# Mutations in a minibinder against the ribonuclease P protein component

The target was the protein component of bacterial ribonuclease P.

Target sequence: MPRRARLGRGTELTACWEEGRKLRTPSLDLAWRANQAGHPRLGIVVPRFQQTAVARNRLRRRLREVLRRGPLHTLPPVDLVVRAKRTAYAASFAVLRAELTEATARIA

Starting binder sequence: QREATEEEKEEFEDLMIEFKMILAEKGLNGGAGKAVTKALQEMFKTDPKEALRLLRRLLHVLDPDGYYLANDDDQ

Predicted structure:
């Protein structure tokens, strides 16, 4: 995922979570708000949920890839934070892609 | 004071994000929650290992199922 499309991990990410509009899917919690950057900026949060570091890093990579392949190109200029639920660790790539595609279509 | 390793900096950033998100979800992100956040950030500057240890324990209290405690460092 390109560097310019990454939401800063500090205050900007947590502000989006605290103040943004919320969307929920079976595997994910999302928060979003319009930005002034002129393009989407994406933040990914994968809590440990009793998983190994290897599993956590794998899930983070899968979420990045799903976002890179589709939503990054179709979203309006918003900040979007994606937080994995516990169930995301067991979800297939196809399930995560379907959930993110549907959820981000609602942000238009 | 000891300078944090890159691994400690990355872990602290990750856990602080999770901490702030959990505080917000539980309605604990008011004045007291912000004060604890600030204290952890200041502690990390001078004692990164202790700041991480305390942050993991706080996360465990707030979300026991999150499994934030390291086995040997937090026992």
């Amino acid at each position: 995922m390109p560097r310019r499309a990454r939401l800063g991990r500090g205050t900007e990410l947590t502000a989006c979570w605290e103040e943004g509009r919320k969307l929920r899917t079976p595997s994910l919690d999302l928060a979003w708000r319009a930005n002034q950057a002129g393009h989407p900026r994406l933040g990914i949060v994968v809590p440990r949920f009793q998983q190994t570091a290897v599993a956590r890093n794998r899930l983070r990579r899968r979420l990045r890839e799903v976002l890179r392949r589709g939503p990054l190109h179709t979203l309006p200029p918003v900040d979007l934070v994606v937080r994995a639920k516990r169930t995301a660790y067991a979800a297939s790539f196809a399930v995560l892609r379907a959930e993110l595609t549907e959820a981000t279509a609602r942000i238009a | 004071q000891r300078e944090a390793t890159e691994e400690e900096k990355e872990e602290f950033e990750d856990l602080m994000i999770e901490f702030k998100m959990i505080l917000a979800e539980k309605g604990l992100n008011g004045g007291a929650g912000k004060a604890v956040t600030k204290a952890l950030q200041e502690m990390f500057k001078t004692d990164p290992k202790e700041a991480l240890r305390l942050l993991r324990r706080l996360l465990h209290v707030l979300d026991p199922d999150g499994y934030y405690l390291a086995n040997d460092d937090d026992q």

No binding was measured here; every structure and outcome is a prediction.

1. With the binder mutation Glu25 to Ala, the predicted hold on the target loosened relative to the starting design, which served as the baseline. Glu25, in the binder's first helix, had only grazed target Trp17, yet the alanine design had no reliable bound pose. So faint a contact hardly explains the loss, although the missing negative charge may have mattered against this arginine-rich target.

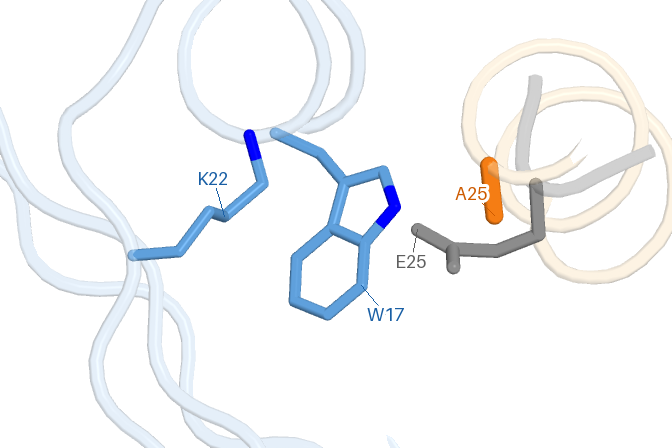
Binder Glu25 to Ala near target Trp17 and Lys22, with the old side chain in gray, the new one in orange and target residues in blue. Throughout, dashed lines are the polar contacts of just the one model drawn; the text goes by what most predictions agree on, which may be fewer bonds.

2. Consider binder Glu25 to Ile, which worsened predicted binding. A larger hydrophobic side chain might in principle have built on the light contact with target Trp17, but no dependable complex emerged. Together with the alanine result, this suggested that nonpolar surface could not replace the carboxylate.

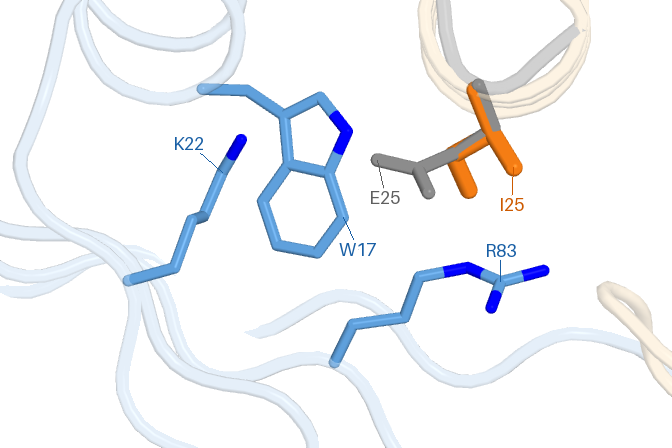
Binder Glu25 to Ile, overlaid on the baseline pose, with target Trp17, Lys22 and Arg83.

3. The next design changed Asp14 to Ser in the binder's first helix. It hurt predicted binding. Asp14 had formed salt bridges with target Arg9 and Arg56, and with serine the binder could not be placed with confidence. A neutral hydroxyl was probably a poor substitute for a negative charge between these arginines.

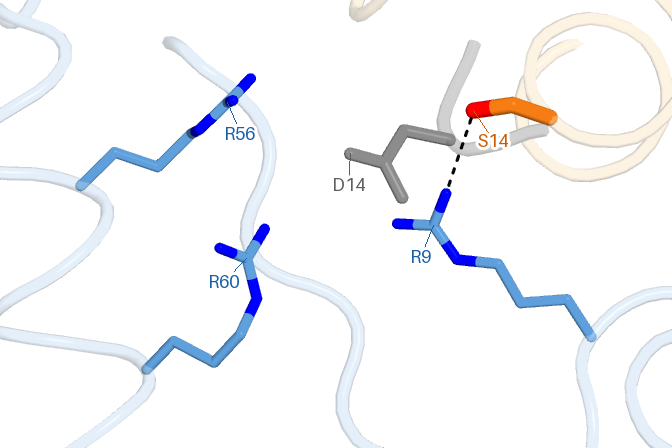
Binder Asp14 to Ser with target Arg9, Arg56 and Arg60.

4. With Met21 to Phe, also in the first helix, the binder's modelled grip weakened. Met21 had nestled against target Trp17, Val45 and Arg83, whereas the phenylalanine design found no convincing pose. Both side chains are hydrophobic, so the likely difficulty was shape: methionine can bend to fit where a rigid ring cannot.

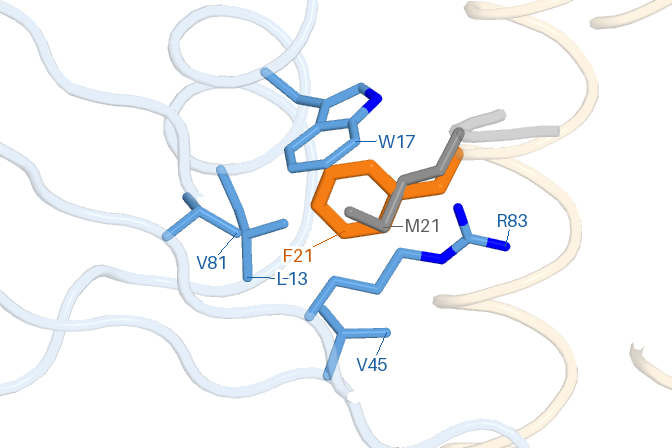
Binder Met21 to Phe among target Leu13, Trp17, Val45, Val81 and Arg83.

5. Consider Tyr67 to His, in the loop near the binder's C terminus, which left predicted binding about the same. Histidine preserved the packing against target Gln50 and added a hydrogen bond to target Arg86. Such a bond can yield little when water competes for its partners. The baseline kept tyrosine.

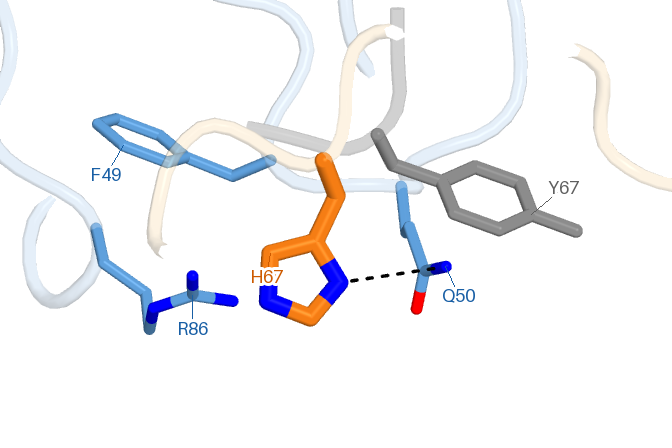
Binder Tyr67 to His with target Phe49, Gln50 and Arg86.

6. Take Ala24 to Arg in the binder's first helix. It reduced computed binding. Alanine had just brushed target Trp17 and Glu18. Arginine could conceivably have paired with that glutamate, but the bound arrangement became uncertain, perhaps because the position had too little room for a long side chain.

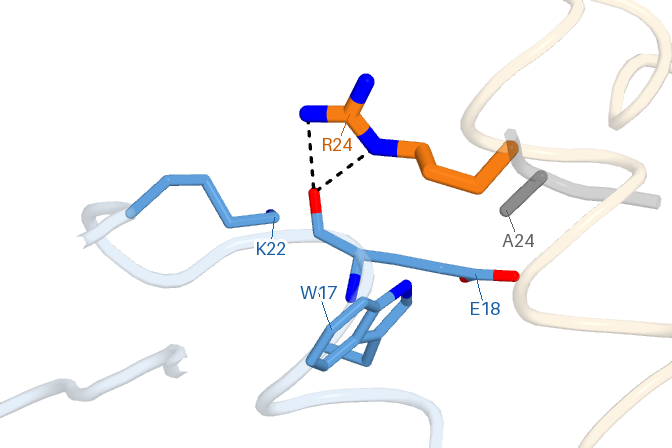
Binder Ala24 to Arg near target Trp17, Glu18 and Lys22.

7. With Asp14 to Glu and Met21 to Tyr together, the binder's predicted hold loosened. The original residues had supplied salt bridges to target Arg9 and Arg56 and packing against target Trp17, Val45 and Arg83; their replacements gave no trustworthy pose. Tyrosine may have fitted as poorly as phenylalanine, but its effect could not be separated from that of the longer acid.

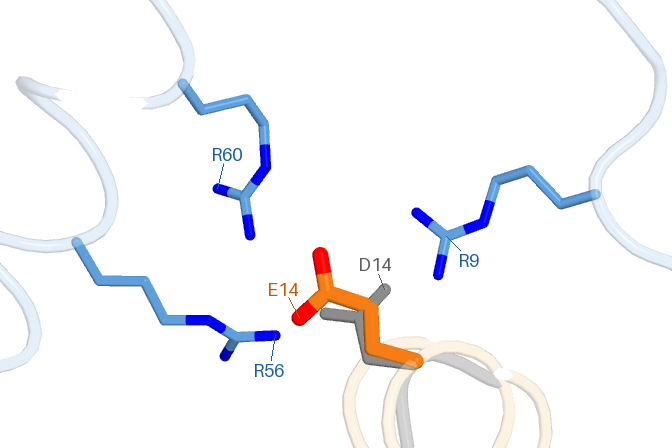
Binder Asp14 to Glu, overlaid on the baseline pose, with target Arg9, Arg56 and Arg60.

8. Consider binder Asp14 to Pro with Glu25 to Val, a pair that worsened modelled binding. It removed the acid that bridged target Arg9 and Arg56 and the acid beside target Trp17, leaving no well-defined complex. Proline also tends to disrupt helices, so lost charge, a distorted backbone or both could have been responsible.

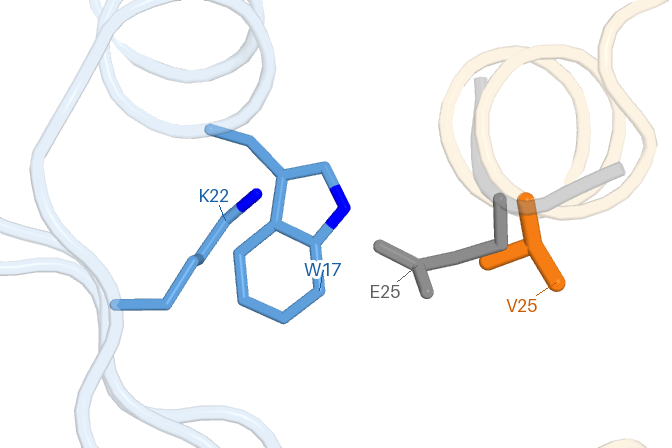
Binder Glu25 to Val, overlaid on the baseline pose, with target Trp17 and Lys22.

9. Turn to Ile17 to Arg in the binder's first helix. It hurt predicted binding. Isoleucine had rested against target Arg9, and the arginine design could not be positioned reliably. Replacing a nonpolar neighbor of that residue with another positive charge plausibly introduced repulsion. The starting design remained the baseline.

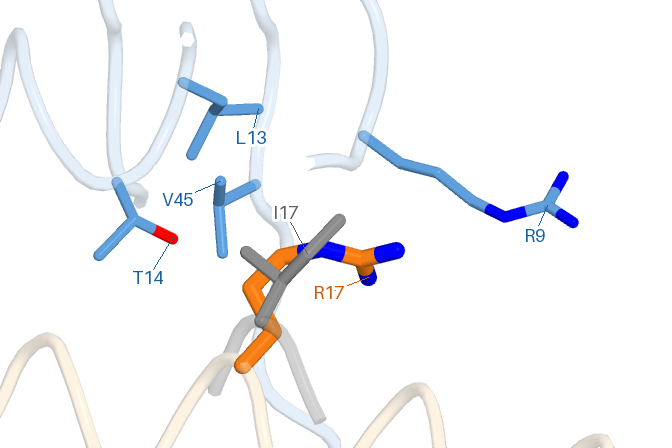
Binder Ile17 to Arg with target Arg9, Leu13, Thr14 and Val45.

10. With Ala24 to Ser and Glu25 to Asp, the binder's predicted hold tightened greatly. Ser24, like alanine, only skimmed target Trp17 and Glu18. Asp25, however, turned a marginal contact into a hydrogen bond with target Trp17 and a salt bridge with target Arg83. The shorter acid apparently placed its carboxylate where the indole and guanidinium groups could both reach it. The contacts pointed to Asp25, but neither mutation was tested alone. Both entered the baseline.

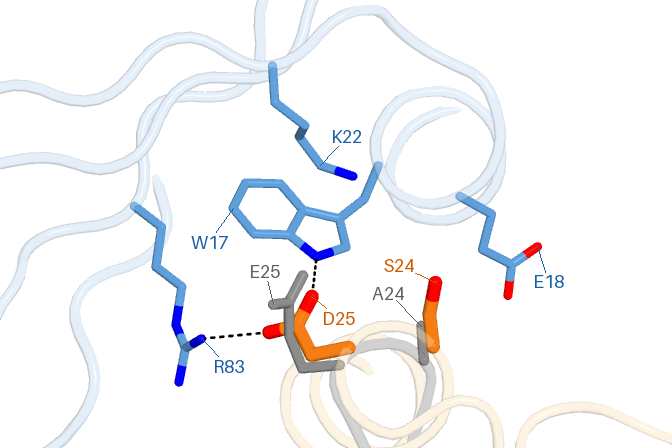
Binder Ala24 to Ser and Glu25 to Asp with target Trp17, Glu18, Lys22 and Arg83.

11. Consider Ile22 to Thr in the binder's first helix, which improved predicted binding by a wide margin over the new baseline. Isoleucine and the smaller, more polar threonine each made only glancing contact with target Arg83, so the contacts did not explain the gain. Thr22 was carried forward.

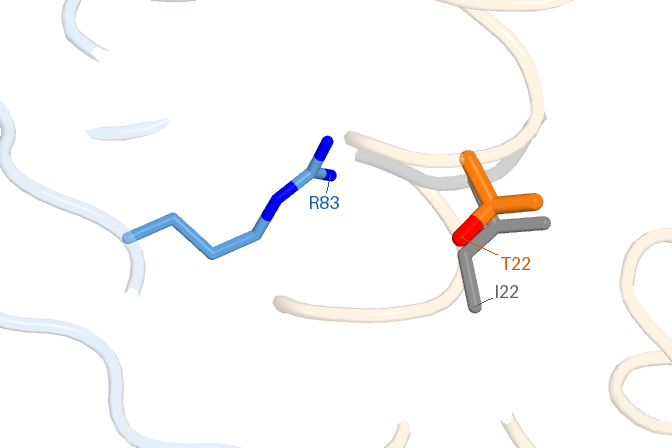
Binder Ile22 to Thr beside target Arg83.

12. The next design changed binder Met21 to Gln. It sharply reduced computed binding. Where methionine had packed against target Trp17, Val45 and Arg83, glutamine gave no credible pose. The two are similar in length and flexibility, which suggested that this largely nonpolar patch could not satisfy a polar amide. Met21 stayed.

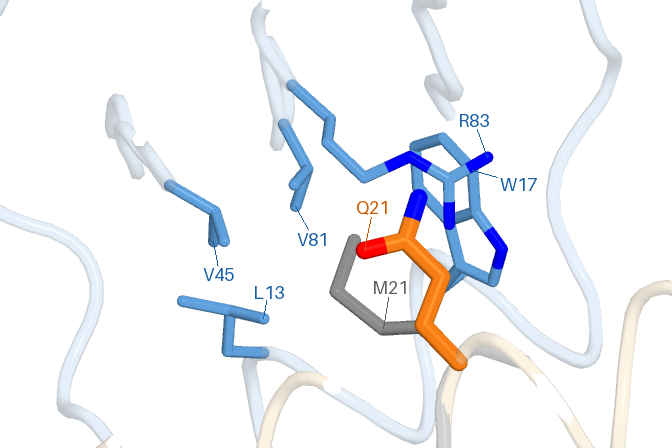
Binder Met21 to Gln, overlaid on the baseline pose, among target Leu13, Trp17, Val45, Val81 and Arg83.

13. With Gly66 to Asn in the C-terminal loop, the binder's modelled grip strengthened. Glycine had scarcely reached target Phe49 and Arg86. Asparagine lay against Phe49 and made a backbone hydrogen bond with Arg86. Adding a side chain probably supplied packing surface and may also have steadied the loop. Asn66 joined the baseline.

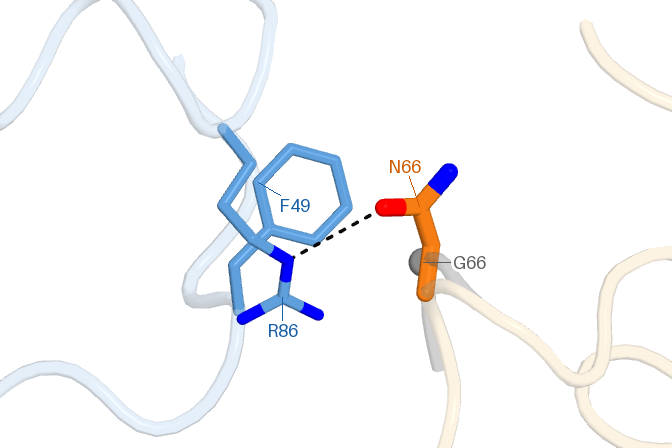
Binder Gly66 to Asn with target Phe49 and Arg86.

14. Consider binder Ser24 to Phe with Asp25 to Thr, which made predicted binding far worse. Ser24 by now packed against target Glu18, as did phenylalanine. Thr25, though, lost the bonds to target Trp17 and Arg83 and made no lasting contact. Elsewhere, binder Asp14 gained a salt bridge to target Arg60, and binder Ile17 gained packing against target Leu13 and Val45. In the binder's loop, Asn66 lost its backbone hydrogen bond to target Arg86, and Tyr67 lost its packing against target Phe49. The binder may have shifted through loss of the acid, added bulk or both. Neither mutation was kept.

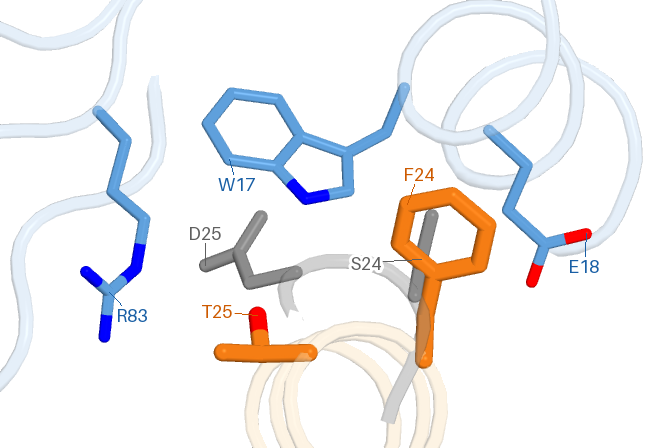
Binder Ser24 to Phe and Asp25 to Thr with target Trp17, Glu18 and Arg83.

15. Take Glu18 to Leu with Ser24 to Ile, both in the binder's first helix. The pair hurt predicted binding. Leu18 retained the packing against target Pro47 and also reached target Val45. Ile24 packed against target Trp17 as well as target Glu18, and the latter gained a hydrogen bond from binder Asn29. These added contacts did not account for the decline. One possible cost was the removal of a negative charge near target Arg56, a salt-bridge partner of binder Glu18 in the starting design. The baseline stood.

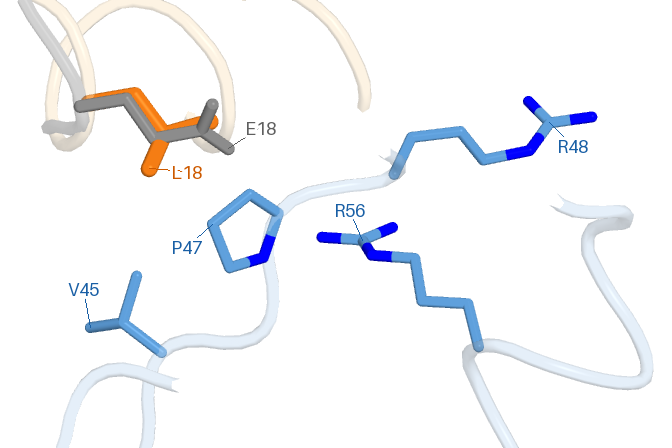
Binder Glu18 to Leu with target Val45, Pro47, Arg48 and Arg56.

16. With Met21 to Glu, the binder's predicted hold loosened drastically. Methionine's fit against target Trp17, Val45 and Arg83 gave way to an uncertain pose. Although Arg83 offered an opposite charge, burying a carboxylate beside nonpolar groups probably cost more than pairing could repay, in keeping with the glutamine result.

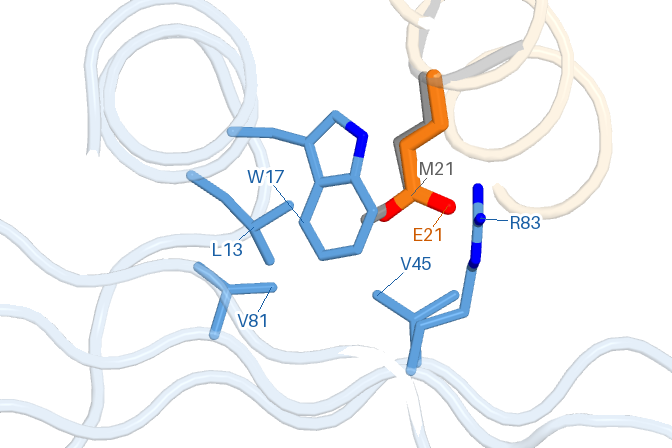
Binder Met21 to Glu, overlaid on the baseline pose, among target Leu13, Trp17, Val45, Val81 and Arg83.

The best overall was design 13, which combined the binder mutations Ile22 to Thr, Ala24 to Ser, Glu25 to Asp and Gly66 to Asn. Its interface was modelled with confidence, and it was predicted to bind far better than the starting design.

Final binder sequence: QREATEEEKEEFEDLMIEFKMTLSDKGLNGGAGKAVTKALQEMFKTDPKEALRLLRRLLHVLDPDNYYLANDDDQ

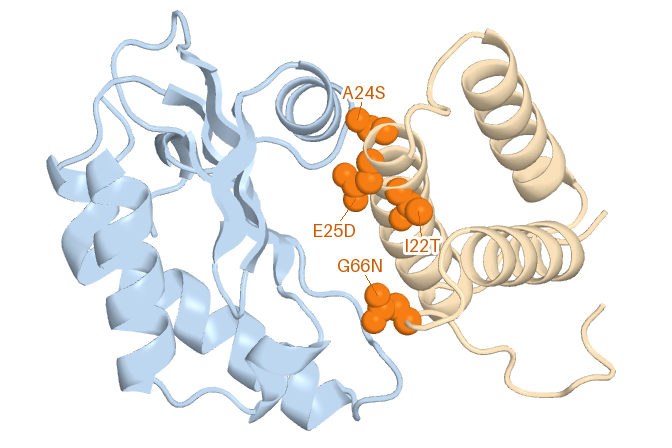
The whole final complex, with the target in pale blue, the binder in pale orange and side chains that differ from the start as orange spheres.

Against this target, the predictions favored a binder helix with a flexible hydrophobic residue flanked by short acids. Binder Met21 lay against target Trp17, Val45 and Arg83. On one side, binder Asp14 paired with target Arg9 and Arg56, while nonpolar Ile17 packed against that same Arg9. On the other, binder Asp25 engaged target Trp17 and Arg83, with a small residue, Ser24, beside it. Threonine was preferred to isoleucine at binder position 22, for reasons the contacts left open. In the binder's loop, the predictions favored Asn66 against target Phe49 and Arg86 and accepted either tyrosine or histidine at position 67.

The predictions disfavored aromatic, polar or acidic replacements for binder Met21, loss of the acid at position 14 or 25, arginine at 17 and bulky residues at 24. Replacing binder Glu18 with leucine was also suspect, although that evidence, like much of the evidence at position 24, came from paired mutations.